# Antibody recognition of a DUF1922 domain-containing protein

The target is a DUF1922 domain-containing protein from the TACK group.

Target sequence: MTKWKRFSDVNAMTAFVIVGCQKCGGLSVAKIGQKTKMCPYCGTRIRLDKAKRLASANNAREASIILRKLKEKAAEKR

Starting antibody Fv, with each chain numbered sequentially: VH: QVQLVQSGAEVKKPGASVKVSCKAFGYTFTSYGIHWVRQAPGQGLEWVGWIYPYSGKTNYAQKFQGRVTMTRDTSISTAYMELSRLRSDDTAVYYCARTDAAFGSLDIWGQGTMVTVSS VL: DIQMTQSPSSVSASVGDRVTIACRASESIDSQLNWYQQRPGKAPQLLIYAANNLESGVPSRFSGSGSGTDFTLTINSLQPEDFATYYCQQNQNFPHTFGGGTKLEIK

Computed backbone of the complex, before any changes:
């Protein structure tokens, strides 16, 4: 059973992180070890060593669930 | 129900233009990218381009640059692809597909629009 | 542009067989590799995303592996509904190029 860790320890226990695009702010998922990815919203290349990391997940399914919850929370605060 | 519904088949002569529509249902249209992919009869999938409906930003495959224009009308949740100066090798089924926000894969596809270019 | 080379172009197999389809990128795409299934006369459907993650509703007999430049799709215990054409696609960089496809036919 994989344990959830503090965000600062993400590389020790997880396979995925939720990241924000530096240009549009859109939230998406990156795999641990990935250097860059293309933002699925605005097409900007995200540098993952510089990206804001909002959460972590042990697998892709969990990452998608967390992403959906973070997007819902953001919509509520507007 | 999440889906993309495309306009009907088109028959065109060489030199004409065609504009295919792709209407989104069941999700927030502006929150997901739309890709256009074509498939000539008996052939594989070919990426044509992409549009981000929120901003209208686009990216086109080089072979279509100057002939393709992708637009959208956010008030009716509809994306468009217009291809000009048609030639016989543009005969294909044209698909629209939605970008998954998490991983960038194409998770929802339209039914396809057959465009036939013949003299 | 990143070229995606898919092999074989076709394969003939029987129900119950194990089938492996290869996809190679001309440069590293990390794990930004998707697999699609297209049945005759139908639009493609997402099968696997991010190299090795099954889309919701996809049977566990499908699996994906690889990273960097070399990727595989494996179908264990082939079923009648699996006779289709399979495409890989990279989404690391525009244009999001597809492989040439692999047609899986019943023997």
């Amino acid at each position: 059973m994989t344990k959830w860790k503090r965000f600062s320890d993400v590389n020790a226990m997880t396979a995925f992180v939720i990241v924000g695009c530096q240009k549009c702010g859109g939230l998406s998922v990156a795999k641990i070890g990935q250097k860059t990815k293309m933002c699925p919203y605005c097409g900007t290349r995200i540098r993952l060593d510089k990206a804001k990391r909002l959460a972590s997940a042990n697998n892709a399914r969990e990452a998608s669930i967390i992403l959906r919850k973070l997007k819902e929370k953001a919509a509520e605060k507007r | 129900q999440v889906q993309l519904v495309q306009s009907g088949a088109e028959v065109k002569k060489p030199g004409a233009s065609v504009k295919v529509s792709c209407k989104a249902f069941g999700y927030t249209f502006t929150s997901y990218g739309i890709h256009w992919v074509r498939q000539a009869p008996g052939q594989g999938l070919e990426w044509v381009g992409w549009i981000y409906p929120y901003s209208g930003k686009t990216n086109y495959a080089q072979k279509f640059q100057g002939r393709v224009t992708m637009t959208r009308d956010t008030s009716i949740s509809t994306a468009y692809m217009e291809l000009s100066r048609l030639r016989s090798d543009d005969t294909a089924v044209y698909y629209c597909a939605r970008t998954d926000a998490a991983f960038g894969s194409l998770d929802i596809w339209g039914q396809g629009t057959m465009v036939t270019v013949s003299s | 542009d990143i070229q995606m080379t898919q092999s074989p172009s076709s394969v003939s197999a029987s129900v119950g067989d194990r089938v492996t389809i290869a996809c190679r990128a001309s440069e590293s795409i990390d794990s930004q590799l998707n697999w699609y299934q297209q049945r005759p006369g139908k639009a493609p459907q997402l099968l696997i995303y991010a190299a090795n993650n099954l889309e919701s509703g996809v049977p566990s007999r499908f699996s994906g592996s690889g990273s960097g430049t070399d990727f595989t799709l494996t179908i264990n215990s082939l079923q009648p509904e699996d006779f289709a054409t399979y495409y890989c696609q990279q989404n690391q960089n525009f244009p999001h190029t597809f492989g040439g496809g692999t047609k899986l036919e019943i023997k």

All structures and binding outcomes described here are computed predictions, not measurements.

## The surface around target Phe16 and Tyr41

Round 1 changes light-chain Asn53 to Glu in CDR-L2 and is predicted to be harmless. Asn rests against target Ala60, and the longer Glu also reaches target Phe16, to no evident advantage. The starting design remains the parent, the best design so far, from which each round begins.

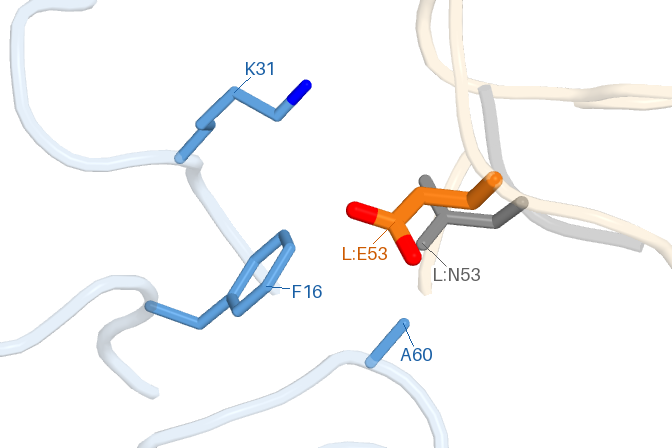
Light-chain Asn53 to Glu is shown near target Phe16 and Ala60, with the old side chain gray, the new one orange and target residues blue. These views use one predicted model apiece and draw its polar contacts as dashes; the text goes by what most predictions agree on, which may be fewer bonds.

Round 2 combines heavy-chain Phe103 to Leu with light-chain Asn93 to Trp, giving a far poorer predicted binder. In the parent, Phe103 in CDR-H3 lies against target Phe16, Val29 and Ala60, while Asn93 in CDR-L3 hydrogen-bonds to target Arg45. The variant cannot be placed reliably, so its contacts are unknown, and it is dropped.

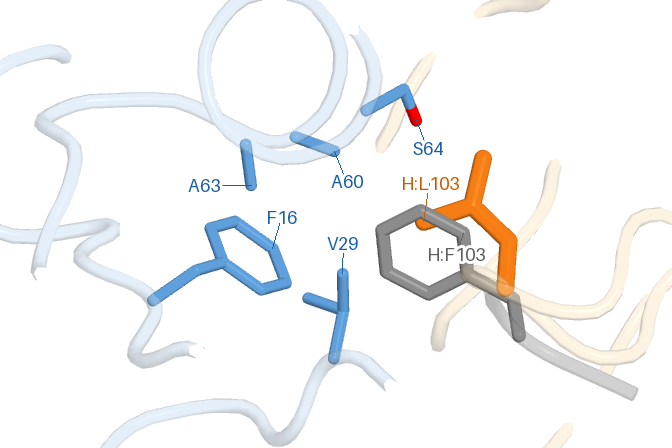
Heavy-chain Phe103 to Leu is shown with target Phe16, Val29 and Ala60.

In round 3, heavy-chain Ser31 to Ile and Tyr52 to Gln are together predicted to be harmful. Ile31 in CDR-H1 leans on target Tyr41, which Ser only grazes. Gln52 in CDR-H2 hydrogen-bonds to that tyrosine's backbone but gives up the old ring's contact with target Cys42. Light-chain Asp30 also stops packing against target Gln34. The losses may outweigh the gains, and the parent stays.

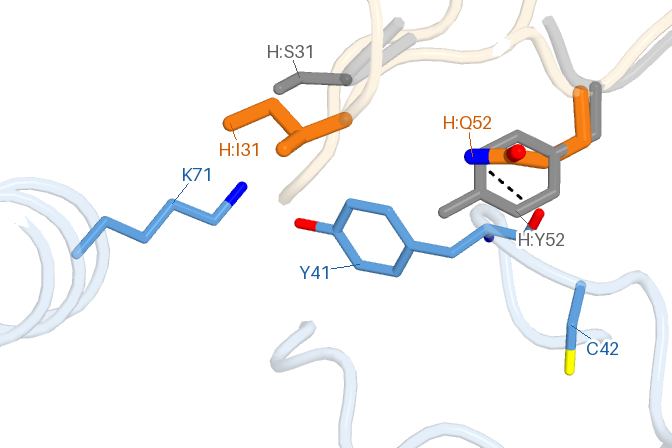
Heavy-chain Ser31 to Ile and Tyr52 to Gln appear with target Tyr41 and Cys42.

Round 4 pairs heavy-chain Tyr52 to Leu with Phe103 to Asn and yields a much poorer predicted binder, which is discarded. Two aromatic rings disappear, one from target Tyr41 and Cys42, the other from the nonpolar patch around target Val29. Polar Asn plausibly suits that patch badly, but there is no dependable model of the complex to check.

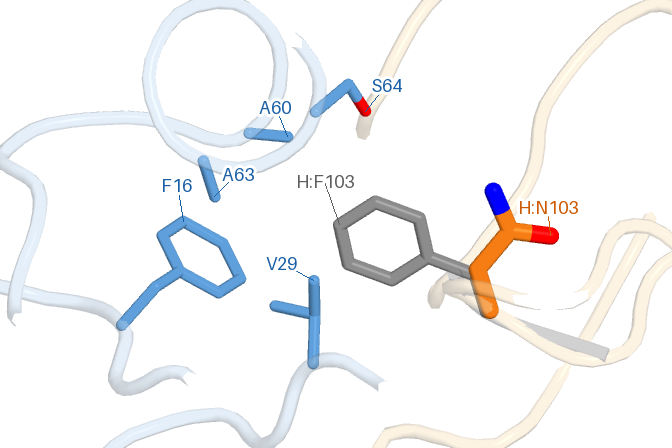
Heavy-chain Phe103 to Asn is overlaid on the parent's pose beside target Phe16, Val29 and Ala60.

## The middle of CDR-H3 and the CDR-L1 edge

Round 5 takes heavy-chain Ala101 to Asp and Gly104 to Asn, and the pair is predicted to be helpful. Asp keeps alanine's contact with target Tyr41 and adds a salt bridge to target Lys71. Where Gly hardly reaches target Pro40, Asn packs against it and hydrogen-bonds to the backbone of target Met38. Heavy-chain Trp50 also gains contact with target Tyr41. Either replacement could account for the benefit, and both enter the new parent.

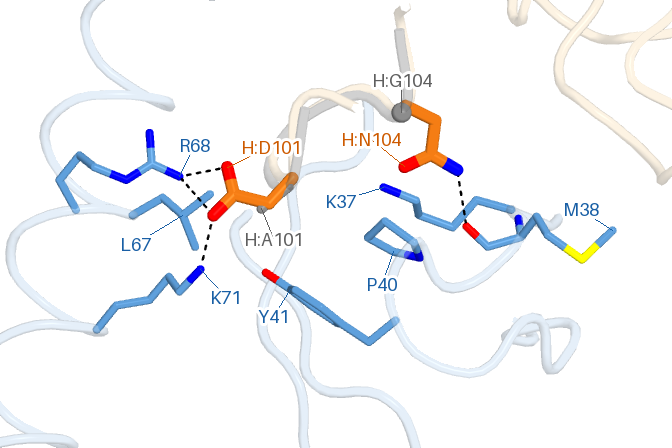
Heavy-chain Ala101 to Asp and Gly104 to Asn are drawn with target Met38, Pro40, Tyr41 and Lys71.

Heavy-chain Ala102 to Asp, in round 6, leaves predicted binding about level. Both residues touch target Val29 and use their backbone to hydrogen-bond with target Val29 and Lys37. Asp adds a bond to target Ser64, perhaps offset by the cost of stripping water from a carboxylate. Ala stays.

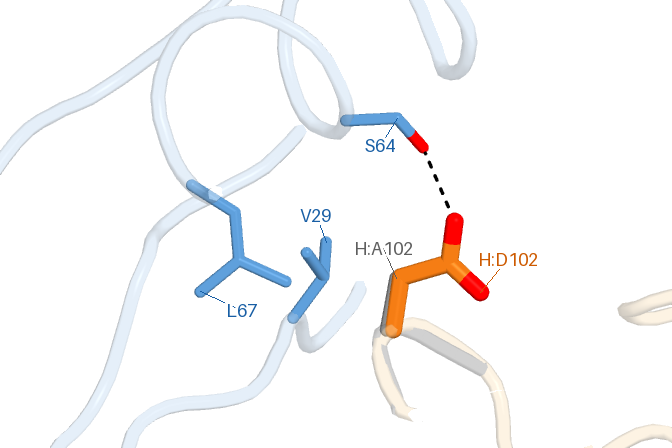
Heavy-chain Ala102 to Asp is shown with target Val29, Ser64 and Leu67.

Round 7 returns heavy-chain Asn104 to Gly and changes light-chain Asp30 to Glu, a combination predicted to be harmless. The bond to target Met38 goes. In CDR-L1, however, Glu keeps aspartate's bond to the backbone of target Lys35, adds one to that of Thr36, and packs against target Gln34 and Lys35. The effects may cancel or may both be small, and the parent is unchanged.

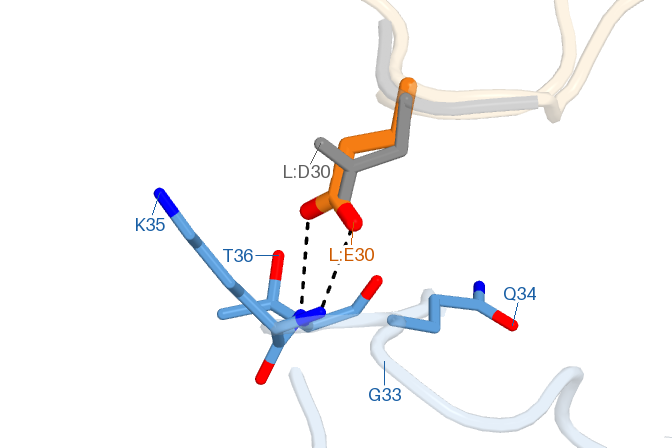
Light-chain Asp30 to Glu appears beside target Gln34, Lys35 and Thr36.

Round 8 changes only heavy-chain Phe103 to Met and is predicted to be very harmful. Met still meets target Phe16 and Val29 but no longer Ala60. Hydrophobicity alone therefore seems insufficient, and a broad, rigid ring probably covers this patch better than a flexible chain. Phe is retained.

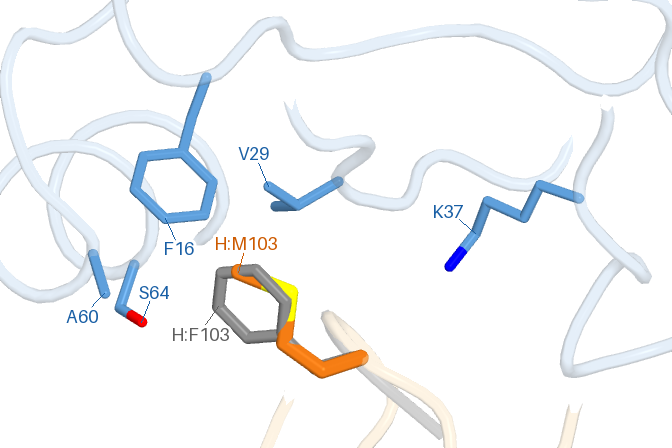
Heavy-chain Phe103 to Met is drawn with target Phe16, Val29 and Ala60.

With heavy-chain Ala102 to Ile, round 9 produces a far poorer predicted binder. Ile touches target Val29 and Ser64 and keeps the bond to target Lys37, but the backbone-to-backbone hydrogen bond with Val29 is lost. Since Asp preserves that bond and is tolerated, isoleucine's branching next to the main chain probably pushes the loop away from the target strand. The parent keeps Ala.

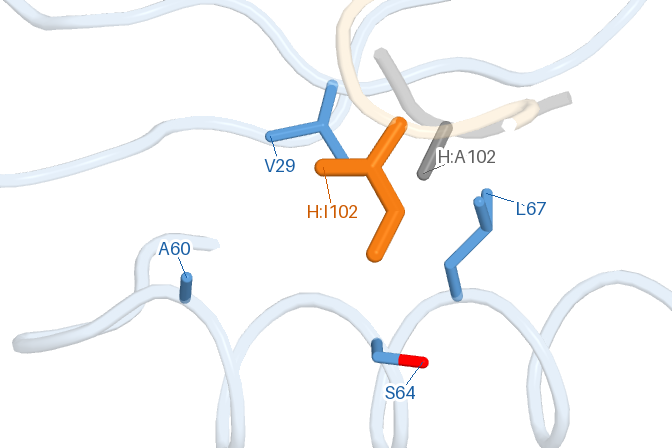
Heavy-chain Ala102 to Ile appears among target Val29, Ala60 and Ser64.

In round 10, heavy-chain Asp101 to Leu with light-chain Asp30 to His is predicted to be strongly harmful. Leu still touches target Tyr41 but cannot form the salt bridge to target Lys71. His rests on target Gln34 and loses the bond to the Lys35 backbone. Removing two acids from a lysine-rich interface is a likely cause, though their shares cannot be separated. Neither replacement is kept.

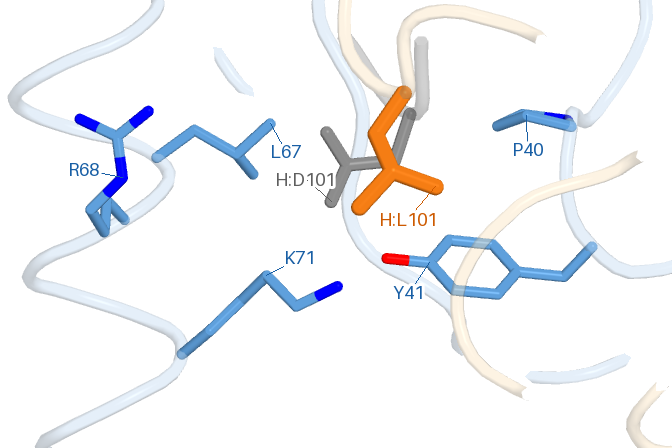
Heavy-chain Asp101 to Leu is shown with target Tyr41, Arg68 and Lys71.

Heavy-chain Asn104 to Val and light-chain Asp30 to Leu make the round 11 variant a much poorer predicted binder, and it is set aside. The parent's side chains hydrogen-bond to the target backbone at Met38 and Lys35, which nonpolar side chains cannot do. The variant's placement is too uncertain to show whether lost bonds or awkward bulk matter more.

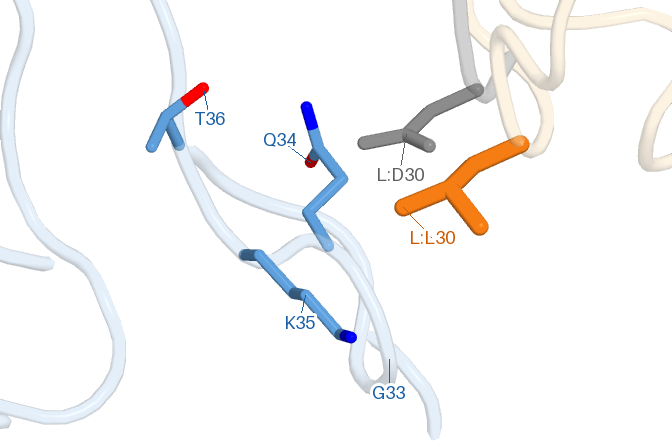
Light-chain Asp30 to Leu is drawn beside target Gln34, Lys35 and Thr36.

## CDR-H3 beside target Pro40

Round 12, heavy-chain Thr99 to Gln, gives a better predicted binder. Thr only brushes target Pro40 in the parent, whereas Gln packs against it and hydrogen-bonds to its backbone. The extra length apparently brings an amide within reach of the proline's carbonyl. This variant becomes the parent.

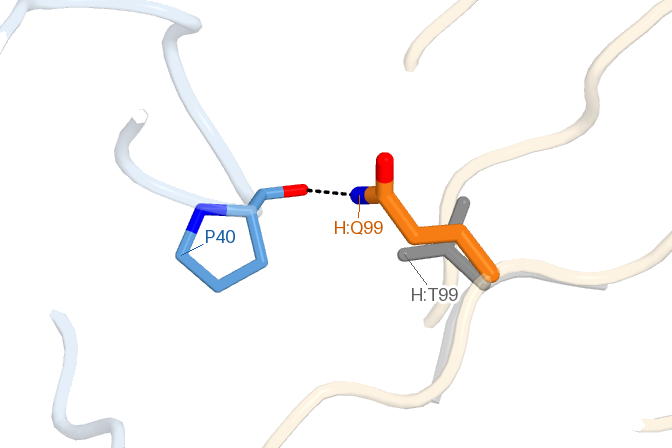
Heavy-chain Thr99 to Gln is shown next to target Pro40.

Round 13 joins heavy-chain Phe103 to Tyr with Asn104 to Glu and is predicted to be harmful. Tyr keeps the ring's contacts and adds a hydrogen bond to the backbone of target Ala60. Glu stays against target Pro40 but trades the bond to target Met38 for a salt bridge with target Lys37. These seemingly favorable contacts do not explain the decline, and the parent stands.

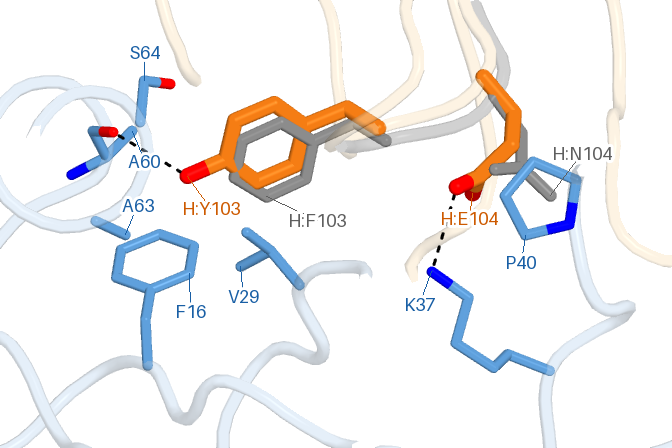
Heavy-chain Phe103 to Tyr and Asn104 to Glu appear with target Phe16, Lys37, Pro40 and Ala60.

## The light-chain loops and the periphery

In round 14, heavy-chain Tyr54 to Gly and light-chain Asn93 to Gly are jointly predicted to be helpful. Neither residue at heavy-chain position 54 holds a lasting target contact, and light-chain Gly93 gives up the bond to target Arg45 and merely skims target Met38. Elsewhere, heavy-chain Asn104 gains a hydrogen bond to target Lys37 and light-chain Gln32 gains one to the backbone of target Thr36, while light-chain Ala50 and Gln92 lose bonds to target Lys31 and Thr36. Glycine may let the loops settle differently, but the contacts offer no clear cause. Both replacements pass into the parent.

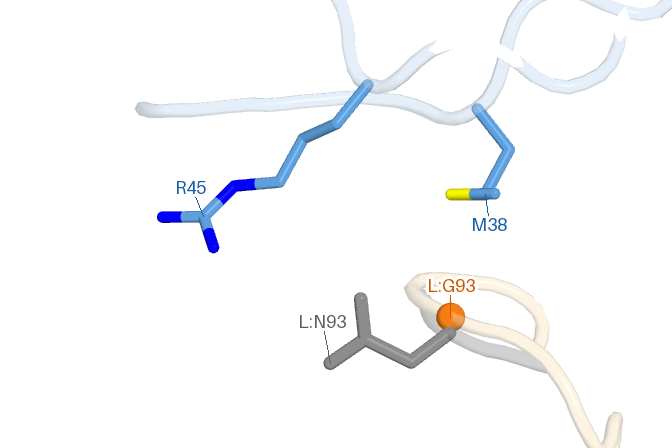
Light-chain Asn93 to Gly is drawn with target Met38 and Arg45.

Round 15 changes light-chain Gln32 to Asn and Phe94 to Tyr, giving a comparable predicted binder. The shorter Asn keeps the hydrogen bonds to target Gln34 and Thr36 but no longer packs against Gln34. Tyr stays on target Met38 and extends to target Gly43. Other light-chain bonds form as heavy-chain Gln99 loses its bond to target Pro40, apparently an even exchange, and the parent is retained.

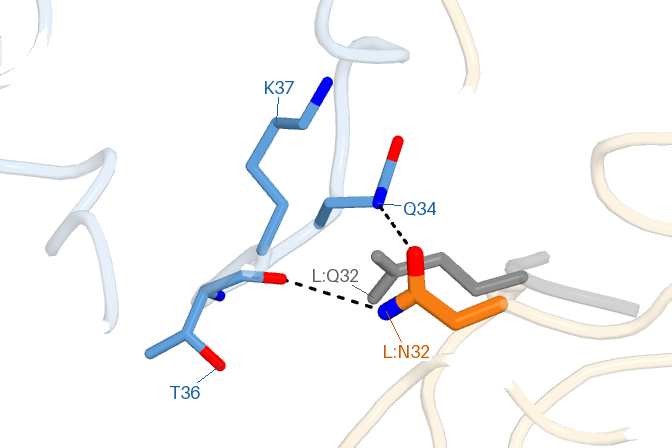
Light-chain Gln32 to Asn appears near target Gln34, Thr36 and Lys37.

Heavy-chain Asp107 to Ala with light-chain Gln32 to Arg, in round 16, is predicted to be very harmful. Arg preserves glutamine's hydrogen bonds but lies against target Lys37 and brings its positive charge near target Arg45. Heavy-chain Asn104 and light-chain Asp30 lose their bonds to target Lys37 and Lys35, respectively. Repulsion is a plausible cause, although Asp107, which like its replacement has no stable target contact, may help shape CDR-H3. The pair is not kept.

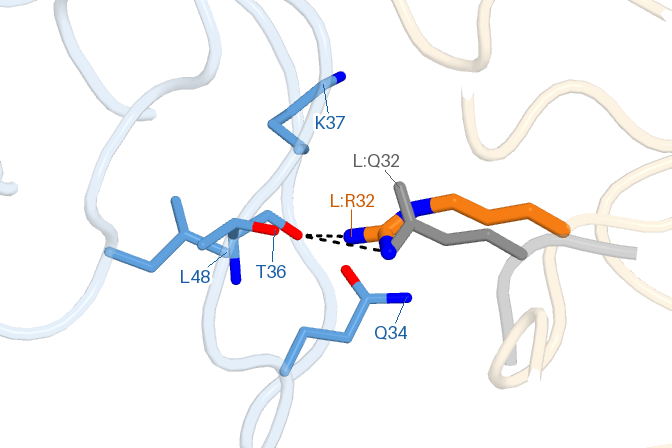
Light-chain Gln32 to Arg is shown with target Gln34, Thr36 and Lys37.

## The whole interface

The best design is the parent from round 14, a far better predicted binder than the start, with a confidently modelled interface. It carries heavy-chain Tyr54 to Gly, Thr99 to Gln, Ala101 to Asp and Gly104 to Asn, plus light-chain Asn93 to Gly.

Final sequence: VH: QVQLVQSGAEVKKPGASVKVSCKAFGYTFTSYGIHWVRQAPGQGLEWVGWIYPGSGKTNYAQKFQGRVTMTRDTSISTAYMELSRLRSDDTAVYYCARQDDAFNSLDIWGQGTMVTVSS VL: DIQMTQSPSSVSASVGDRVTIACRASESIDSQLNWYQQRPGKAPQLLIYAANNLESGVPSRFSGSGSGTDFTLTINSLQPEDFATYYCQQNQGFPHTFGGGTKLEIK

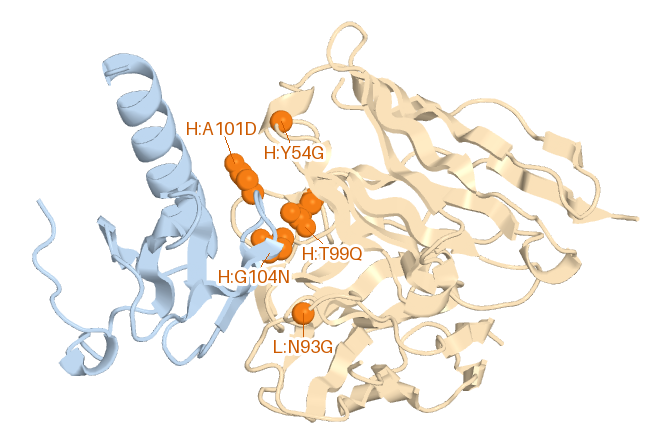
The final complex has the target in pale blue and the binder in pale orange, with side chains that differ from the start as orange spheres.

The predictions favor an interface centered on heavy-chain CDR-H3. In that loop they prefer Phe103 over target Phe16, Val29 and Ala60, with Ala or Asp at position 102 preserving the backbone pairing with target Val29. Heavy-chain Gln99 supplies an amide long enough to reach the backbone of target Pro40. Heavy-chain Asp101 and Asn104 are favored as a pair: in the final model the acid meets target Arg68 and Lys71, and the amide bonds to target Lys37 and Met38.

Around this core, the favored designs keep aromatic heavy-chain Trp50 and Tyr52 against target Tyr41, and a ring at light-chain position 94 against target Met38. An acid at light-chain position 30 and a neutral amide at 32 suit the target stretch from Gln34 to Thr36.

The clearest things to avoid are flexible Met at heavy-chain position 103 and branched Ile at 102. Paired replacements also suggest caution about removing interface rings, exchanging acids or amides for nonpolar groups, and adding positive charge beside this basic surface.